Client: How does a binder grip a site that mixes charged side chains, exposed backbone and small hydrophobic patches? My target is the UPF0319 protein VV0948 from Vibrio vulnificus.

Target sequence: ANLTLQKEITPQIVNGEGVTLQEVHNGNRIELKPGHNQIAVTIGQIVFEDGKRRKFDSQPLLLEFVAKPEQALTLEYGKFRTIDDAKKFENNPTVHLTDAQGNPVAFTMVQLYKGGLQGFRDYEREVADYNAQKAQKADSAPLVNHDPKAMDLKTAFKEMTRQEQQAFMQWAMQNLK

Starting minibinder, 83 residues: SEKEKILEEIEKLLEELRIVLMELFFSENKKEMRKLVDKAFELVVKIDKLVVKAKNKYYKRRYLRLLRIYRYLKSNFEFMVEQ

Backbone model:
Amino acid sequence: ANLTLQKEITPQIVNGEGVTLQEVHNGNRIELKPGHNQIAVTIGQIVFEDGKRRKFDSQPLLLEFVAKPEQALTLEYGKFRTIDDAKKFENNPTVHLTDAQGNPVAFTMVQLYKGGLQGFRDYEREVADYNAQKAQKADSAPLVNHDPKAMDLKTAFKEMTRQEQQAFMQWAMQNLK
Amino acid sequence: SEKEKILEEIEKLLEELRIVLMELFFSENKKEMRKLVDKAFELVVKIDKLVVKAKNKYYKRRYLRLLRIYRYLKSNFEFMVEQ
């Protein structure tokens, strides 16, 4: 089985393992096993607020579904234009999983919430923690609203002293796991 | 052994990538940022191939952490330069 992803969708985890560039075929297709699959994806697109461009980056969306042998699946979502649409998506994300005939394929989905810098998240651990909690019948974290433009990382960093900047970067680089 | 040489090369390239990404994070010059993004991508391609070949979960995870930082910084740069 395989999954084709819309341009804005990035595969992060497939069946507990992180996805390398080599594992994404033709820039948009990943291999799935027949039977049960669990994948985490993120969505990134440009949105507009009062005519100004803003970057929207989703929380990871963790999907579970059953794939038939040699099935070709497609994962898509409805792109949106405005910051208000992005907030609605963040509160209630919607994606579409379809087969080669365009018929919907059943899946479950949860959103994994975590604050902080999105590029520094440990998706492997977050998915593993979710699976452990699910085995104990723990629910996923609830949806959390946040203003995607609440902080410009470079601006905040530049207001630090040189010593603070050096300490922060040393800490950040040493704490990559 | 051949596997040990591959892992040693991965370690070297991961350190190079980490340094490039740190420089990119602090850069304010679009021309410099472009060069750093291109250099980071070159390293990413090399490491990705070696990590897949090595089949070592520890190095794969370390690489994926830097790949995600690379994507984040590249995306910020592209957003800055696009209209």

Consultant: It has to replace the water it strips from polar groups with suitable partners, while covering the greasy surfaces. This helical binder meets the target mainly through helix 3, flanked by helices 1 and 2. Every structure and outcome discussed here is a computational prediction, not a measurement.

Client: Does R61→Y make the binder hold the target more tightly or more loosely?

Consultant: More tightly, the prediction says, so this becomes the best design so far. On helix 3, arginine forms a salt bridge with target D122 and rests against E124. Tyrosine hydrogen-bonds to D122 and lies against both. The ring probably covers this acidic patch better while keeping a polar link, and a new salt bridge from binder K60 to target E17 may help.

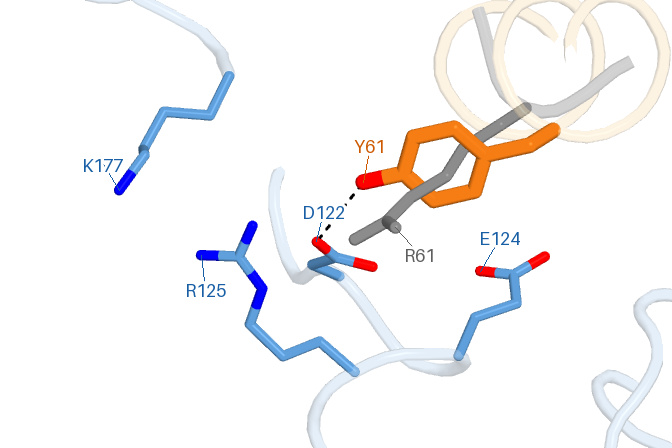
R61→Y, with the old side chain gray, the new one orange, and target residues including D122 and E124 blue. Only one of the repeated predictions is pictured each time, with dashes for its possible hydrogen bonds; only those that persist from model to model count as bonds in the text.

Client: Tell me what K57→N does to affinity.

Consultant: It lowers predicted affinity slightly, so lysine stays. This helix 3 residue pairs with target E17, whereas the shorter, neutral asparagine finds no lasting partner. Binder K60 also loses its bridge to that glutamate, which suggests positive charge is useful here.

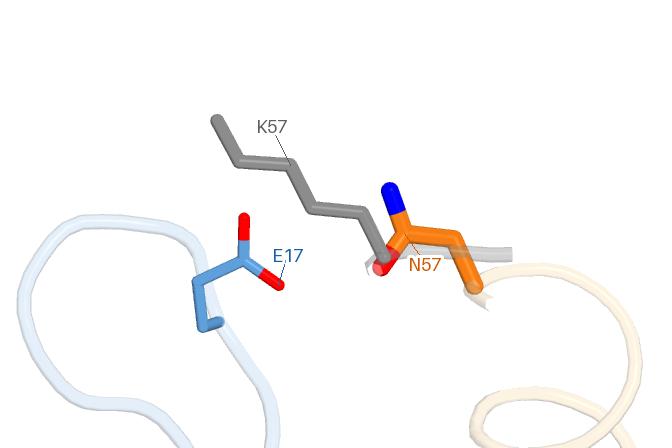
K57→N beside target E17.

Client: What happens to binding if we go with E82→Q?

Consultant: It is roughly unchanged in the model, and the change is not kept. Near the end of helix 3, glutamate only grazes target R53 in the best design so far, while glutamine hydrogen-bonds to it. A bond at the edge of the site may gain little over bonding with water.

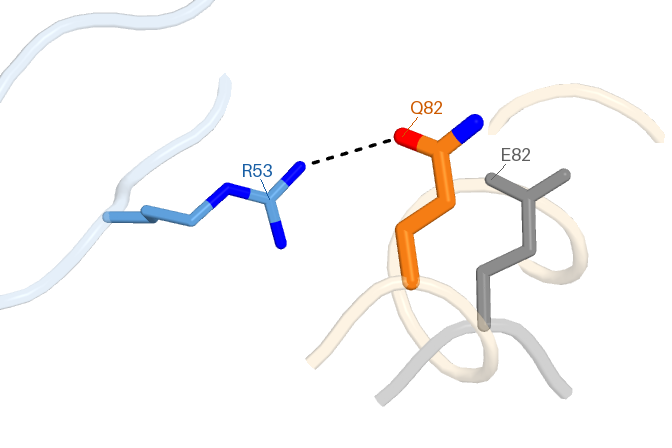
E82→Q beside target R53.

Client: What's the binding verdict on R71→M?

Consultant: Unfavorable: binding is predicted to weaken, so arginine remains. From helix 3 it brushes target T10, Q12 and L21, while methionine brushes only L21. Such faint contacts don't explain the result well, though the design also loses the bridge between binder K57 and target E17.

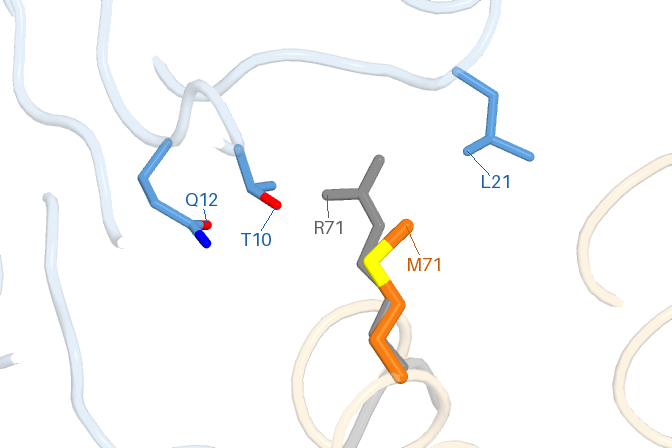
R71→M near target T10, Q12 and L21.

Client: Is binding tighter or looser with R68→K than in the best design so far?

Consultant: Far looser, by prediction, and the change is dropped. This helix 3 arginine hydrogen-bonds to both the side chain and backbone of target Q12, leans on Y123 and forms a salt bridge with E124. Lysine still meets Y123, but bonds to the backbone of target Q118 and G119 instead. Although the charge is the same, a single amino group apparently cannot span the partners that arginine's broad guanidinium group reaches.

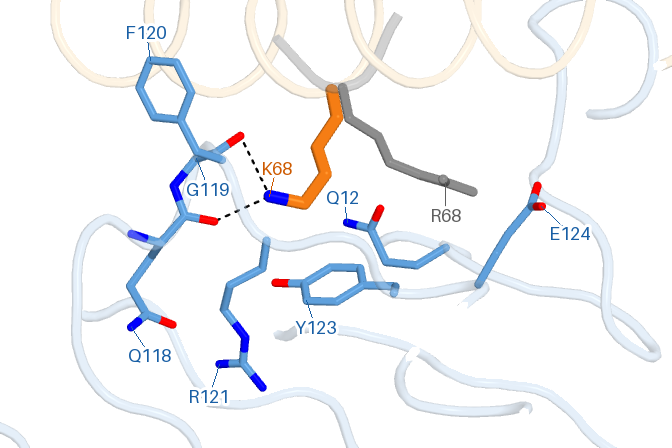
R68→K among target Q12, Q118, G119, Y123 and E124.

Client: What does Y72→M do to affinity?

Consultant: It raises computed affinity slightly, and joins R61→Y in the best design so far. Tyrosine on helix 3 touches target L117, G119 and F120, while methionine keeps only G119 and F120. A flexible, nonpolar chain may settle more comfortably there, but the contacts alone don't account for the gain.

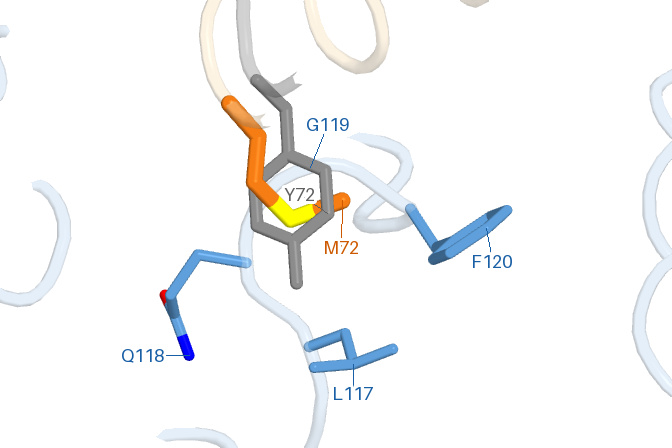
Y72→M against target L117, G119 and F120.

Client: And if we go with R18→M?

Consultant: Predicted binding hardly moves, so arginine stays. On helix 1 it skims target M173 and Q174. Methionine nestles against target M173 and L176, a reasonable hydrophobic match that brings no evident benefit.

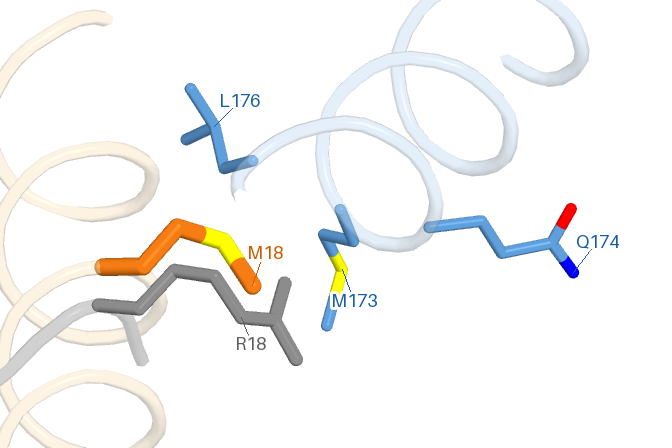
R18→M near target M173, Q174 and L176.

Client: What's the verdict on I69→P?

Consultant: Unfavorable: modelled binding is weaker, and isoleucine is retained. It sits against target F120 and L176, whereas proline meets G119 and F120 and lets go of L176. Proline also lacks the backbone NH needed for helical hydrogen bonding, so it probably strains the middle of helix 3.

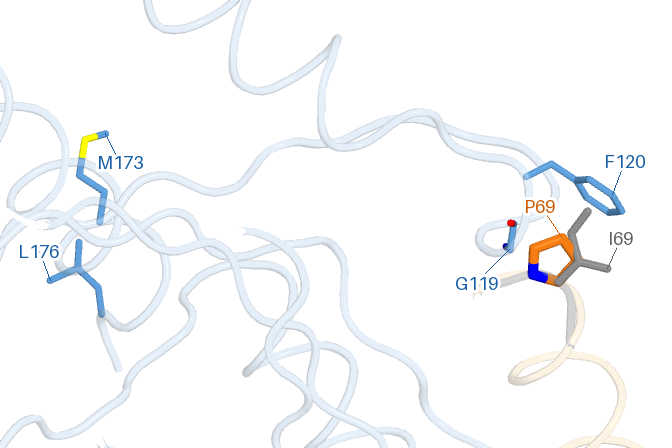
I69→P beside target G119, F120 and L176.

Client: Does the D48→A design bind more tightly or more loosely?

Consultant: Much more loosely in the prediction, so aspartate stays. From helix 2 it fits against target T20 and L21 and hydrogen-bonds to the backbone of L21 and Q22. Alanine scarcely reaches Q22. The carboxylate likely caps exposed NH groups at the start of a target helix, which a methyl group cannot do.

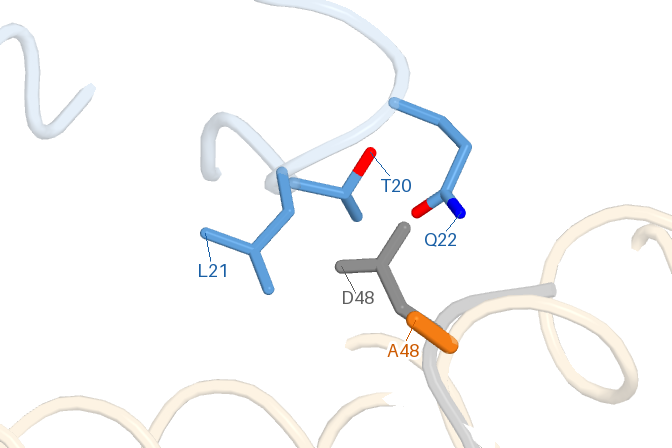
D48→A facing target T20, L21 and Q22.

Client: Tell me how F26→L affects affinity.

Consultant: It leaves expected affinity about the same and is not adopted. Phenylalanine on helix 1 contacts target Q166. Leucine adds target F157, Q165 and M169, plus a backbone hydrogen bond to R162. Touching more residues need not mean a better fit.

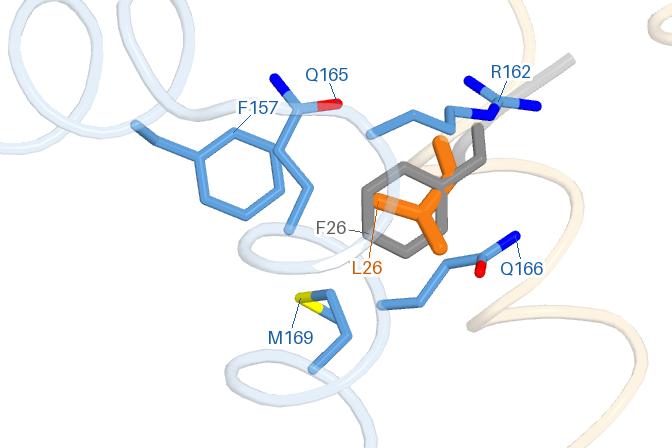
F26→L among target F157, R162, Q165, Q166 and M169.

Client: What happens to binding with L64→T?

Consultant: It improves slightly in the model, and the change enters the best design so far. Leucine on helix 3 lies against target G18 and T20. Threonine keeps G18, gives up T20 and hydrogen-bonds to target E124. Its hydroxyl plausibly suits this acidic neighbor better than a purely greasy side chain does.

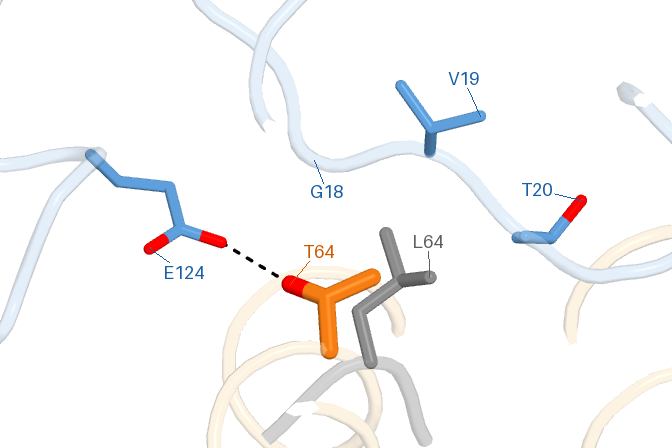
L64→T near target G18, T20 and E124.

Client: What's the binding verdict on R65→K?

Consultant: Indifferent: no real difference is predicted, so arginine remains. On helix 3 it forms a salt bridge with target D122 and hydrogen-bonds to the backbone of F120. Lysine keeps only the bridge, suggesting that positive charge suffices here.

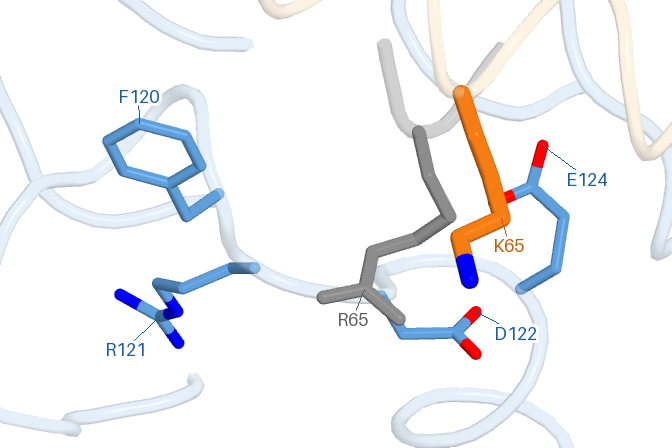
R65→K beside target F120 and D122.

Client: Does R68→W tighten or loosen the hold?

Consultant: It loosens the predicted hold, and is set aside. Arginine bonds to target Q12, contacts G119 and Y123, and bridges to E124. Tryptophan keeps a Q12 bond and presses against target I13, D122 and Y123, but the bridge disappears, as does the bond from binder T64 to target E124. Both replacements at this position lose that bridge, so it probably matters. Retaining Q12 may be why tryptophan's setback is milder than lysine's.

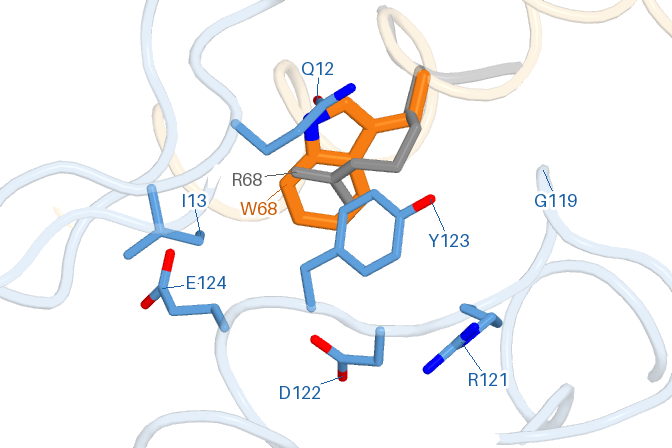
R68→W among target Q12, I13, D122, Y123 and E124.

Client: What does K49→D do to affinity?

Consultant: It leaves computed affinity essentially unchanged, and lysine stays. Either residue on helix 2 makes only glancing contact with target Q22, which may be why reversing the charge matters so little.

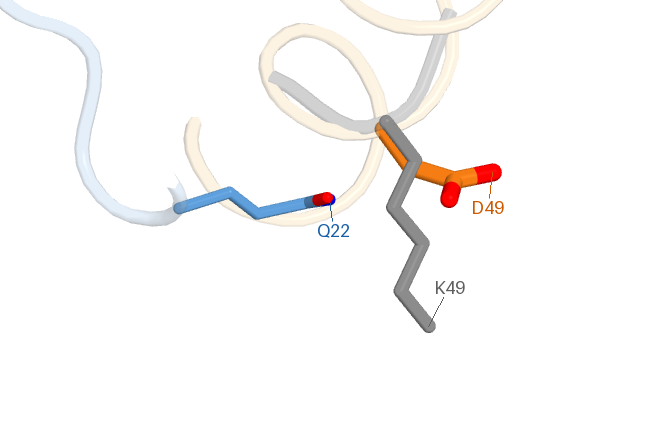
K49→D beside target Q22.

Client: Which design comes out best overall?

Consultant: The one carrying R61→Y + Y72→M + L64→T. It is predicted to bind far better than the starting design, and its interface is modelled with confidence.

Final sequence: SEKEKILEEIEKLLEELRIVLMELFFSENKKEMRKLVDKAFELVVKIDKLVVKAKNKYYKYRYTRLLRIYRMLKSNFEFMVEQ

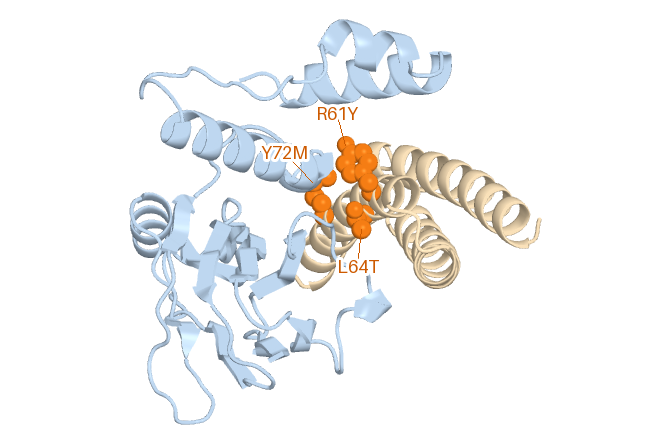
The whole final complex, with the target pale blue, the binder pale orange, and side chains that differ from the start as orange spheres.

Client: So what does this target want from a binder?

Consultant: The predictions favor precisely placed polar groups above all: binder D48 against the backbone of target L21 and Q22, and binder R68 linking target Q12 and E124. Around target D122 and E124, they favor tyrosine at binder position 61 and, slightly, threonine at 64, while accepting arginine or lysine at 65. Binder K57 and K60 supply positive charge opposite target E17.

Nonpolar side chains suit the surface around target F120, with binder I69 and, by a small margin, M72 preferred. Binder V44 and L67 cover target L21, and binder F79 lies across target I46 and R53 to K55, though no change tests those three positions.

The predictions argue against trimming binder D48 to alanine, replacing R68 even with lysine, putting proline in helix 3, or swapping R71 for methionine. The extra contacts made from binder positions 18, 26 and 82 bring no predicted gain.